Q: The target is a YbjN domain-containing protein from Actinomycetes: MSAVEVLRAYLVDNEIEHEEIGETSFSLTLPGEKKLQTPVRLDVGSHALGVHAFVCRNPDENHARVYRWLLERNLRMYAVSFAVDRTGDIYLEARLPLSAVEPDELDRILGSVLANADESFNAILELGFASSIRKEWEWRISRGESTRNLEAFRGWLEA

The starting design is an 84-residue minibinder: MEEAIKKLEEILEKMKKYEKDLDNGADSKELIKFRKEIFKEIYDLFKDNLPEEYTEEYFFRIYYEKPMDLAIKSMEKLKEILKQ

Computed backbone of the complex, before any changes:
């Protein structure tokens, strides 16, 4: 079976909702607990399967601290690495040789993408968007507006 | 509501122009500046023209969780909801 056929069968067999883009690409969204949606693009190339997961938009501040944090995490993640694109957006990236495209490895890589995107999201926001999150929190509190979308950050906002 | 839909359509045109400029290799510094302006307009639309629950849900997901191409799809869906 071709790598495309293996990937398609894997997604169908595991009931992973996806869209096919052209003949060799797939788009899907992985659900998480802290990062509720992690968009993933899968591109079957001539030599490798590319995995591209959007983690977070270009941070507003503390870029050096964010990048150091991401680089230190790269040492401990299975098969994926944090990367920054030309506009500063943060992704998890992997390339898998086509000979390794099989159900067990797809499970491991997509699981790694989901777990690491979900586990890193709040830390990235706290480091890279701290000023904006604090200003929004305090403004909403002062006006009695909902802070539900910022609840994950209450611990450090109130500390 | 009709004014909110017009503003949304104008924002969508800018989002799509951003994607075209990105694909054409536009300068990264100019792209970052342009999308900051776009997201400020999205924020203002949501805070000024939509119920608070929509503002929190759509802005948070569009800004933090999605690349621009998927944010466009979300804004197109919102436009269709508002037209009903």
């Amino acid at each position: 079976m071709s790598a495309v056929e293996v990937l398609r069968a894997y997604l169908v067999d595991n009931e992973i909702e996806h869209e096919e883009i052209g003949e060799t690409s797939f788009s899907l969204t992985l659900p998480g607990e802290k990062k509720l949606q992690t968009p993933v693009r899968l591109d079957v190339g001539s030599h490798a399967l590319g995995v591209h997961a959007f983690v977070c938009r270009n941070p507003d501040e503390n870029h050096a601290r964010v990048y150091r944090w991401l680089l230190e995490r790269n040492l401990r993640m299975y098969a994926v690495s944090f990367a920054v694109d030309r506009t500063g957006d943060i992704y998890l990236e992997a390339r898998l040789p086509l000979s390794a495209v099989e159900p067990d490895e797809l499970d491991r890589i997509l699981g790694s993408v989901l777990a690491n995107a979900d586990e890193s999201f709040n830390a990235i926001l706290e480091l890279g968007f701290a000023s904006s999150i604090r200003k929004e929190w305090e403004w909403r509190i002062s006006r009695g507006e909902s802070t539900r979308n910022l609840e994950a950050f209450r611990g450090w906002l109130e500390a | 509501m009709e004014e909110a839909i017009k503003k949304l359509e104008e924002i969508l045109e800018k989002m799509k122009k951003y994607e075209k400029d990105l694909d054409n290799g536009a300068d990264s510094k100019e792209l970052i500046k342009f999308r900051k302006e776009i997201f400020k307009e999205i924020y203002d639309l949501f805070k000024d023209n939509l119920p608070e629950e929509y503002t929190e849900e759509y802005f948070f997901r569009i800004y933090y969780e999605k690349p621009m191409d998927l944010a466009i799809k979300s804004m197109e869906k919102l436009k269709e909801i508002l037209k009903q």

How does it sit?

A: Mainly on its second and third helices. In helix 2, binder Arg35 forms a salt bridge with target Asp89, while Leu31 and Ile32 rest against target Thr87. In helix 3, binder Phe60 and Tyr64 cover a hydrophobic patch around target Phe121 and Leu125, and Glu65 hydrogen-bonds to the backbone of target Leu36 and Gln37. Several binder backbone groups also bond to target Arg57. All structures and binding effects described here are computed, not measured.

Q: What does the first step, Arg35Leu + Phe39Asn + Lys66Met in the binder, do?

A: It ranks far worse, and the starting design remains the running best. No reliable pose emerges. Leucine cannot reproduce Arg35's salt bridge to target Asp89 or its hydrogen bonds to Thr87, a plausible cause, though the other replacements may contribute.

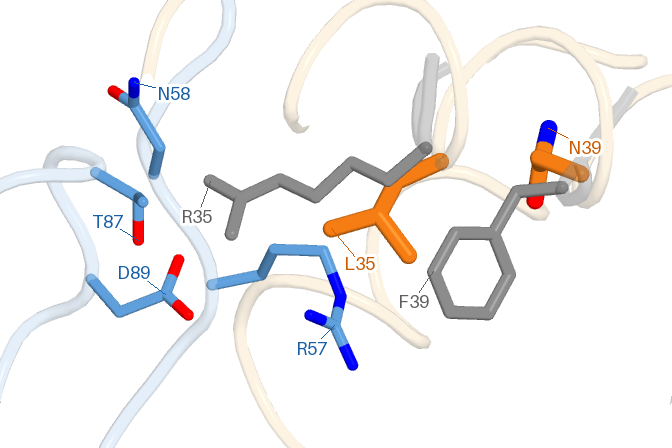
Arg35Leu + Phe39Asn overlaid on the earlier pose near target Arg57, Thr87 and Asp89, with old side chains gray, new ones orange and target residues blue. Here and below, any dashes link polar atoms that lie close in one sampled model; the discussion ignores those that don't recur across predictions.

Q: And Glu56Met + Arg61Tyr + Lys66Leu?

A: This is predicted to improve binding and becomes the running best. Met56 gives up glutamate's hydrogen bond to target Ser146 and lies against Glu136, Trp139 and Arg140. Tyr61 keeps the contact with target Leu36, and Leu66 adds one with Gln37. Replacing charges with nonpolar surface may suit these sites, but no single replacement can take the credit.

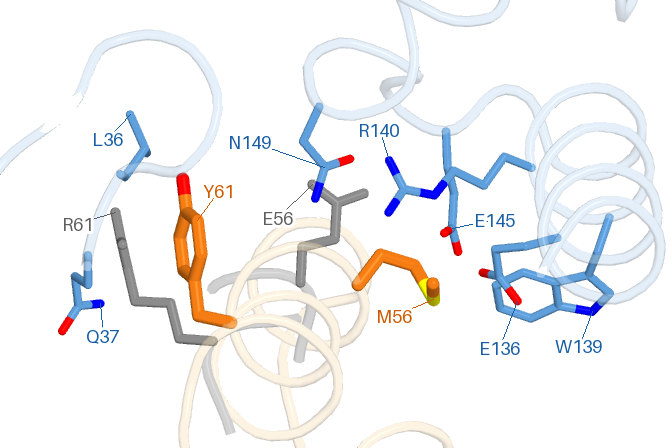
Glu56Met + Arg61Tyr with target Leu36, Glu136, Trp139 and Arg140.

Q: What about Leu31Asp + Glu53Arg + Tyr64Asp?

A: The combination is expected to hurt badly, and its placement is uncertain. Leu31 rested on target Thr87, and Tyr64 on the hydrophobic patch, so both aspartates probably put charge where it is costly to bury. Binder Glu53 had no lasting contact to lose.

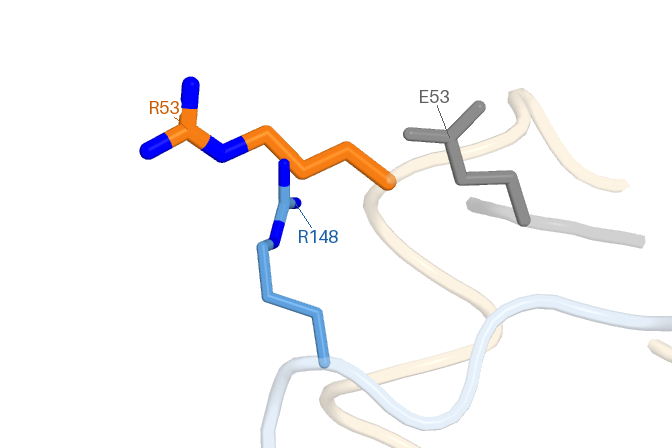
Glu53Arg overlaid on the earlier pose near target Arg148.

Q: How does Tyr58Asn + Tyr63Arg fare?

A: It ranks better and is carried forward. Arg63 keeps the backbone hydrogen bond to target Arg57, gains a salt bridge with Asp60 and lies against Phe129. These gains may outweigh its nearness to the positive Arg57. Binder position 58 stays off the interface, though an indirect effect is possible.

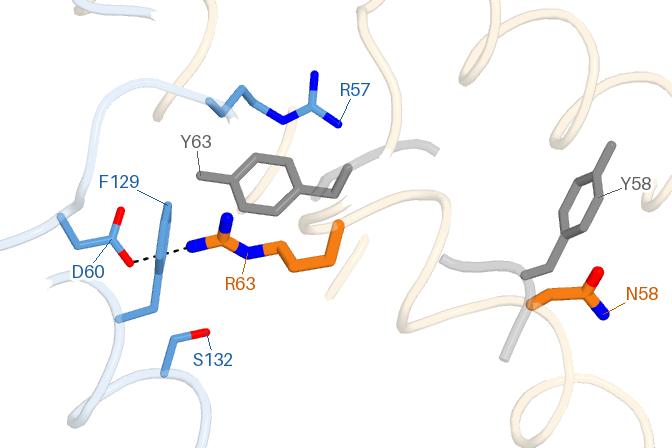
Tyr58Asn + Tyr63Arg with target Arg57, Asp60 and Phe129.

Q: What happens with Met56Tyr + Glu65Asp + Leu66Trp?

A: They are predicted to impair binding severely. Asp65 gains a salt bridge with target Lys35 but loses the bonds to the Leu36 and Gln37 backbone, perhaps because it is too short. Tyr56 leaves target Arg140 and Ser146 for Arg148, while Trp66 adds a hydrogen bond to Gln37. New polar contacts do not guarantee a better design.

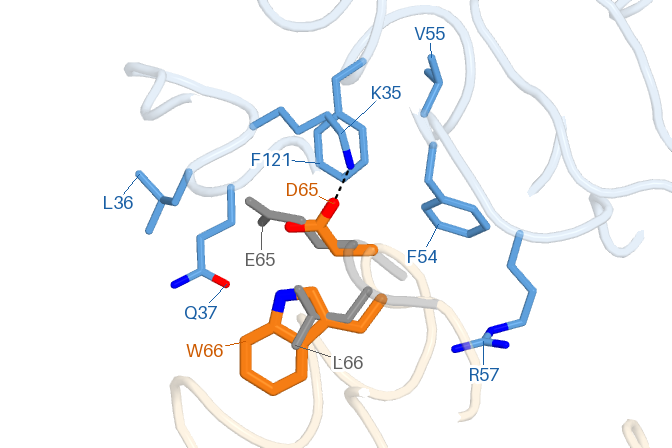
Glu65Asp + Leu66Trp with target Lys35, Leu36 and Gln37.

Q: And Tyr18Met + Asp48Arg + Glu65Asn?

A: This ranks much worse, with no dependable pose. Binder Tyr18 and Asp48 only grazed the target, whereas Glu65 fitted closely against target Lys35, Leu36 and Phe121. Shortening that side chain is again the likeliest cause.

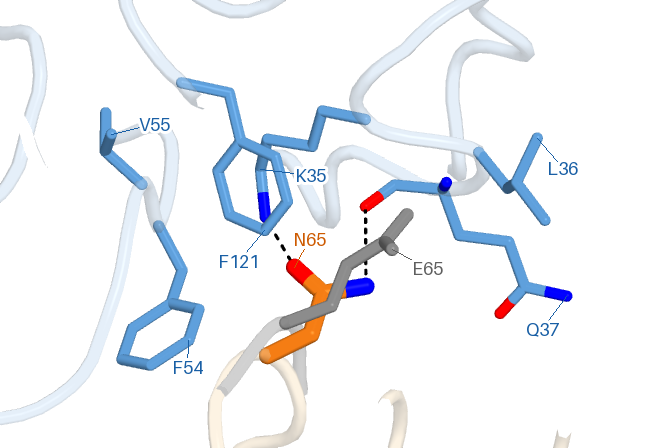
Glu65Asn with target Lys35, Leu36, Gln37 and Phe121.

Q: What follows from Phe39Val + Arg63Tyr + Ile81Lys?

A: The step is predicted to be very harmful. Restoring Tyr63 removes the salt bridge to target Asp60 and the contact with Phe129, consistent with arginine being preferred here. However, Val39 also loses touch with target Arg57, and binder Tyr43 and Phe46 leave target Trp139. Position 81 remains off the interface.

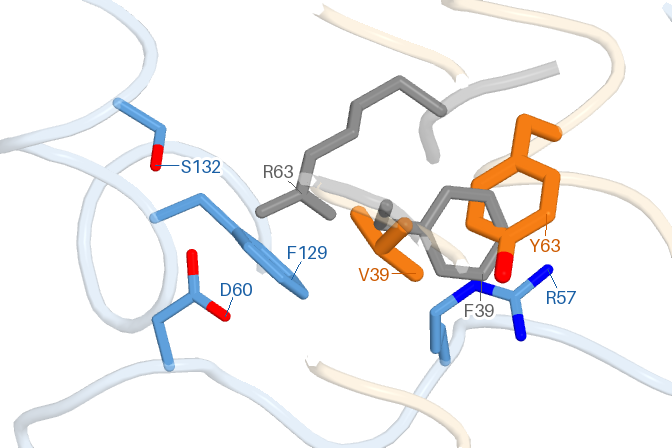
Phe39Val + Arg63Tyr with target Arg57, Asp60 and Phe129.

Q: How about Glu52Arg + Ile62Glu + Tyr64Phe?

A: These rank far worse. Phe64 still covers the hydrophobic patch but lacks the hydroxyl that bonded to target Ser132. Glu62 loses isoleucine's backbone bond to target Arg57. Arg52 pairs with target Glu145, but approaches the positive Arg143 and drops the bond to Ser146. Any of these changes could matter.

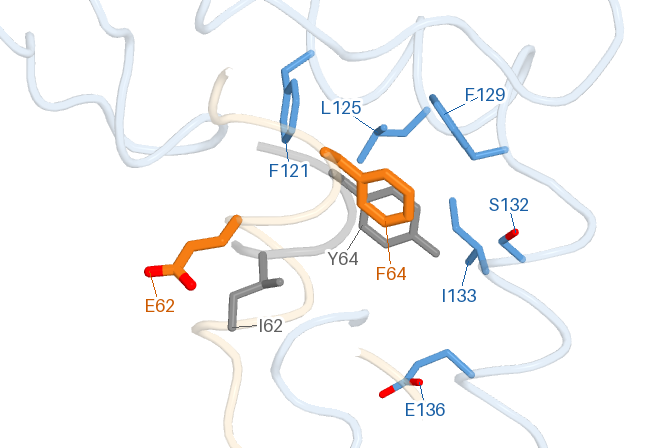
Ile62Glu + Tyr64Phe with target Phe121, Leu125, Phe129 and Ser132.

Q: What does Tyr18His + Ile62Arg + Glu65Ala do?

A: It is expected to hurt considerably. Ala65 still meets target Phe121 but cannot reach the Leu36 and Gln37 backbone. Arg62 merely brushes target Arg57, without the former hydrogen bond, and His18 loses a marginal contact with Thr87. The losses along helix 3 seem the more important.

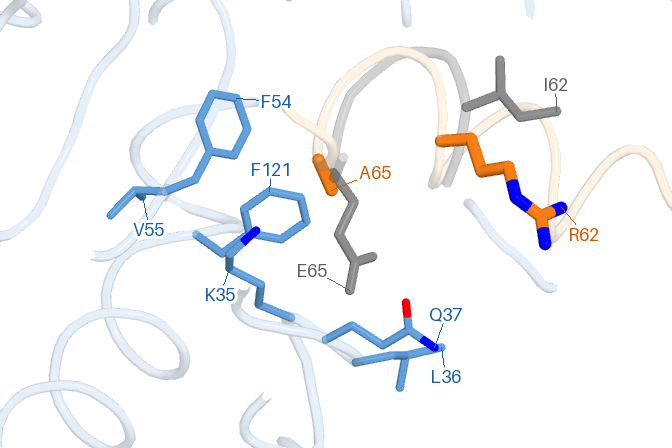
Ile62Arg + Glu65Ala with target Lys35, Leu36, Gln37 and Phe121.

Q: And Phe60His + Ile62His + Glu65Tyr?

A: The design ranks much worse and cannot be placed with confidence. Phe60 lay among target Phe121, Leu125, Leu150 and Phe153, where histidine would offer less hydrophobic surface. Yet the other replacements disturb the hydrogen-bonding positions 62 and 65, so the cause is unresolved.

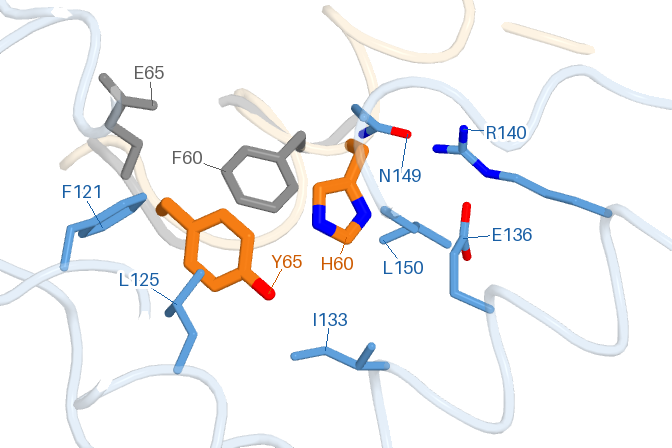
Phe60His + Glu65Tyr with target Phe121, Leu125 and Leu150.

Q: What about Leu31Ile + Ile62Thr + Tyr64Asn?

A: They are predicted to be strongly harmful, again without a trustworthy pose. Asparagine is probably too small and polar to replace Tyr64 against target Leu125 and Phe129. Contacts from binder position 62 to target Arg57, and from 31 to Thr87, may suffer too.

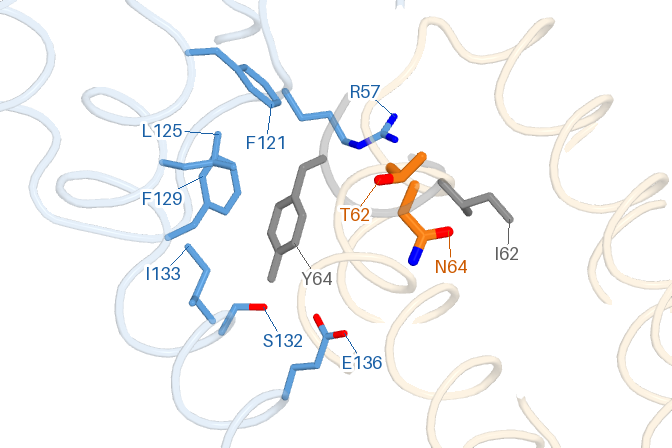
Ile62Thr + Tyr64Asn overlaid on the earlier pose near target Arg57, Leu125 and Phe129.

Q: How does Lys47Ile + Met56Val + Ile62Glu compare?

A: It ranks far below the running best. Ile47 stays on target Trp139 but loses the backbone bond to Arg143. Val56, like the earlier tyrosine, leaves target Arg140 and Ser146, suggesting that methionine's flexible reach fits better. Glu62 again makes no lasting contact, and binder Tyr43, Phe46 and Phe59 all leave target Trp139.

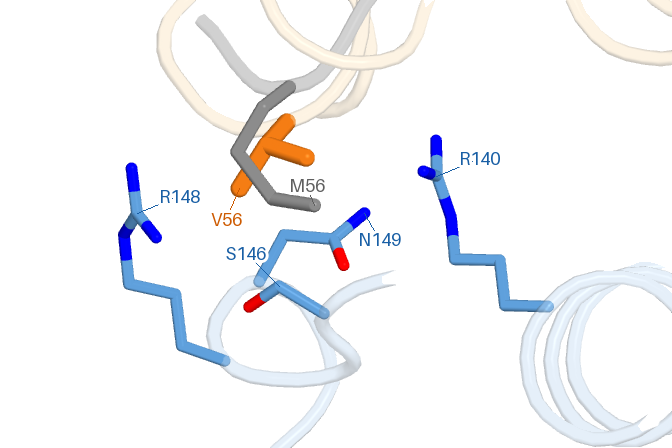
Met56Val with target Arg140, Ser146, Arg148 and Asn149.

Q: And Phe39Asn + Glu57Lys + Tyr61Leu?

A: This is expected to help and becomes the running best. Asn39 keeps the contact with target Arg57, Leu61 moves from target Leu36 to Gln37, and binder Lys57 stays clear of the target. Binder Arg63 gains a bond to target Ser132 and Tyr64 a backbone bond to target Arg57, while binder Arg35 loses its bonds to Thr87. The contacts single out no cause, but Asn39, also present in the first step, is evidently tolerable here.

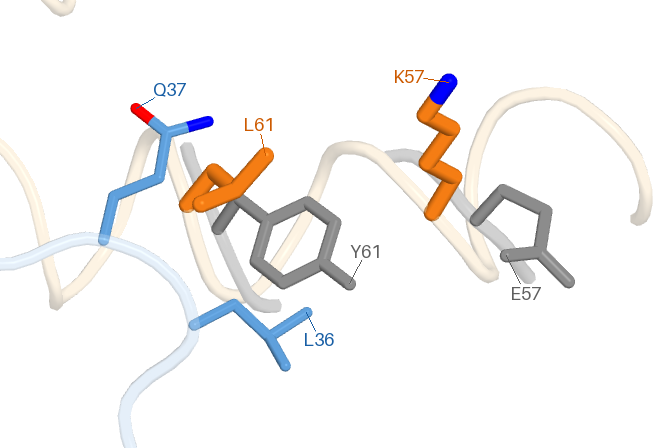
Glu57Lys + Tyr61Leu with target Leu36 and Gln37.

Q: What comes of Leu22Lys + Tyr43Phe + Phe60Gln?

A: It ranks about the same, so the running best is unchanged. Gln60 leaves target Leu125, Leu150 and Phe153, but touches Phe121 and bonds to the Lys34 backbone, perhaps in compensation. Phe43 keeps target Lys135 and Trp139 and adds Glu136, while Lys22 loses the backbone bond to Arg86. Binder position 60 apparently need not be aromatic.

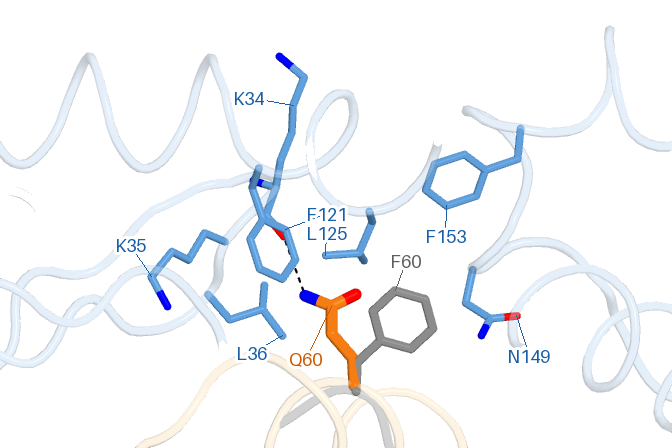
Phe60Gln with target Lys34, Phe121, Leu125 and Phe153.

Q: What does Gly25Ala + Ala26Asp do?

A: The pair is predicted to impair binding greatly. Ala25 skims target Arg86 as glycine did, but Asp26 loses the backbone bond to it, despite their opposite charges, and the binder shifts. Glycine permits backbone angles that other residues resist, so an altered loop shape is one possible explanation.

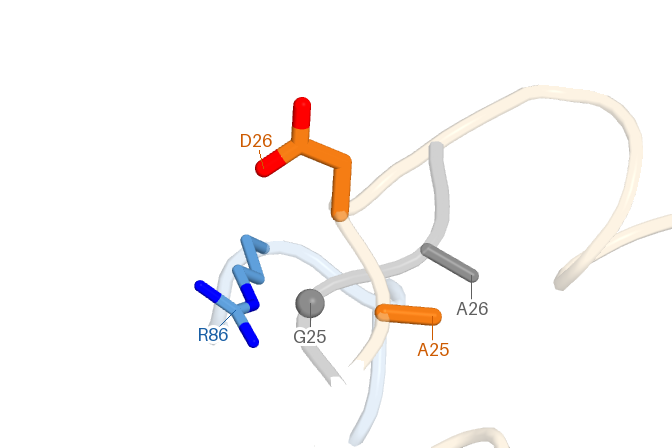
Gly25Ala + Ala26Asp with target Arg86.

Q: How about Tyr18Arg + Leu61Ile + Leu66Lys?

A: This ranks far worse. Lys66 makes a backbone bond to target Arg57 but gives up leucine's contacts with Gln37 and Pro39, which may favor a nonpolar neighbor. Ile61 touches target Leu36 and Gln37, and Arg18 has no lasting partner. Binder Ala26 and Ile32 also lose target Arg86 and Thr87, respectively.

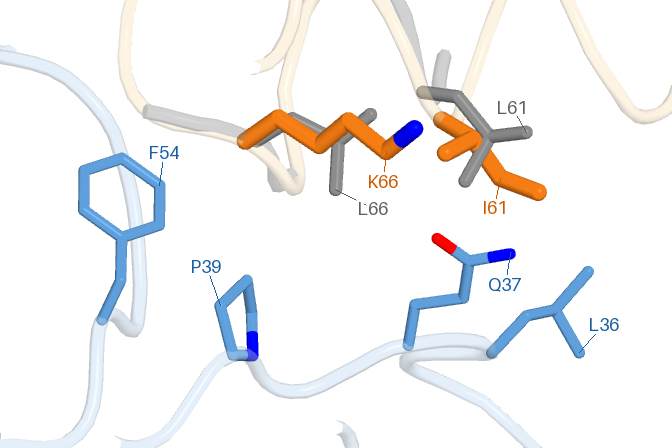
Leu61Ile + Leu66Lys with target Leu36, Gln37 and Pro39.

Q: And Leu22Ala + Glu65Met?

A: These are predicted to be harmless but bring no gain, and are not kept. Ala22 loses the backbone bond to target Arg86. Met65 gives up glutamate's side-chain hydrogen bonds yet lies along target Lys35, Leu36, Gln37 and Phe121. Given the designs with aspartate, asparagine, alanine and tyrosine here, a long, flexible shape may matter more than charge.

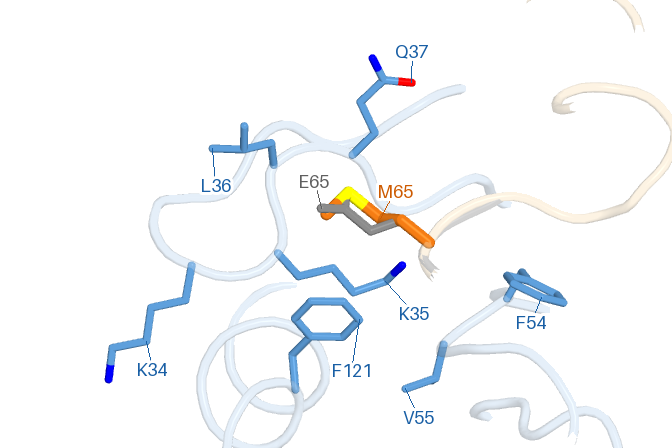
Glu65Met with target Lys35, Leu36, Gln37 and Phe121.

Q: What happens with Phe46Leu + Leu70Met?

A: The pair ranks worse. Leu46 loses a faint contact with target Trp139, while Met70 stays on Pro39. Those small changes explain little, though farther away binder Leu22 and Ala26 lose their bonds to target Arg86, and Leu31 leaves Thr87.

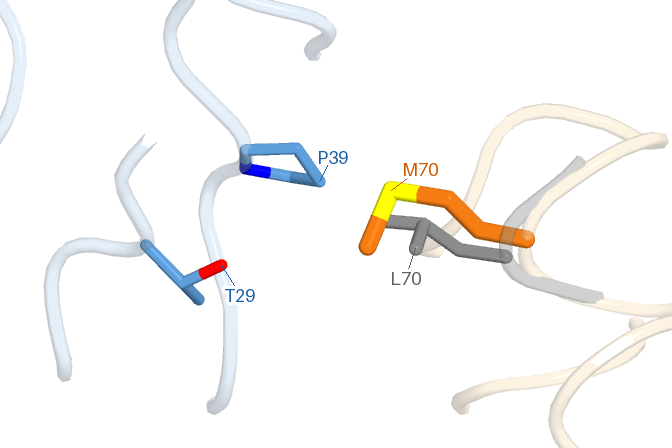
Leu70Met with target Thr29 and Pro39.

Q: Which design is best overall?

A: The one carrying Phe39Asn + Glu56Met + Glu57Lys + Tyr58Asn + Arg61Leu + Tyr63Arg + Lys66Leu. It ranks far better than the start, and its interface is predicted with confidence.

Its sequence is: MEEAIKKLEEILEKMKKYEKDLDNGADSKELIKFRKEINKEIYDLFKDNLPEEYTMKNFFLIRYELPMDLAIKSMEKLKEILKQ

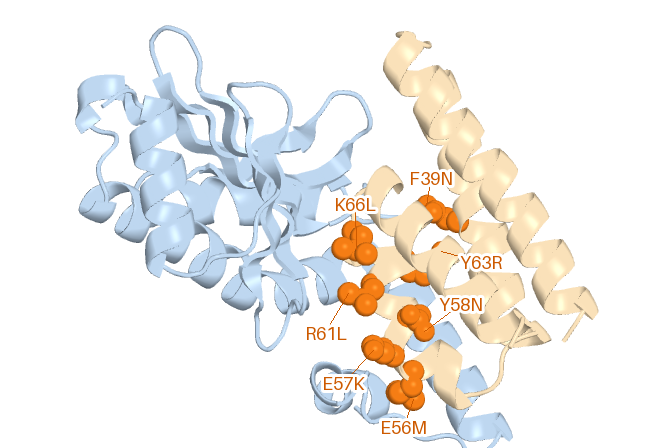
The final complex, with the target pale blue, the binder pale orange and side chains that differ from the start as orange spheres.

Q: What does this target want from a binder?

A: The predictions favor an interface centered on helix 3. Binder Tyr64 supplies a ring for target Phe121, Leu125 and Phe129 and a hydroxyl for Ser132. Arginine suits position 63, also reaching target Ser132, and flexible methionine suits 56, beside Arg140. Position 65 seems to need a long, unbranched side chain, such as glutamate or methionine. Leucines fit at 61 and 66, against target Gln37, while 60 accommodates phenylalanine or glutamine.

Around that core, they favor keeping binder Arg35 paired with target Asp89, an aromatic ring at 43 against Trp139, and the Gly25 and Ala26 loop beside Arg86. They disfavor small polar residues at 64, short or bulky ones at 65, and polar or charged substitutes for Ile62. Since every step combines replacements, these preferences remain inferences.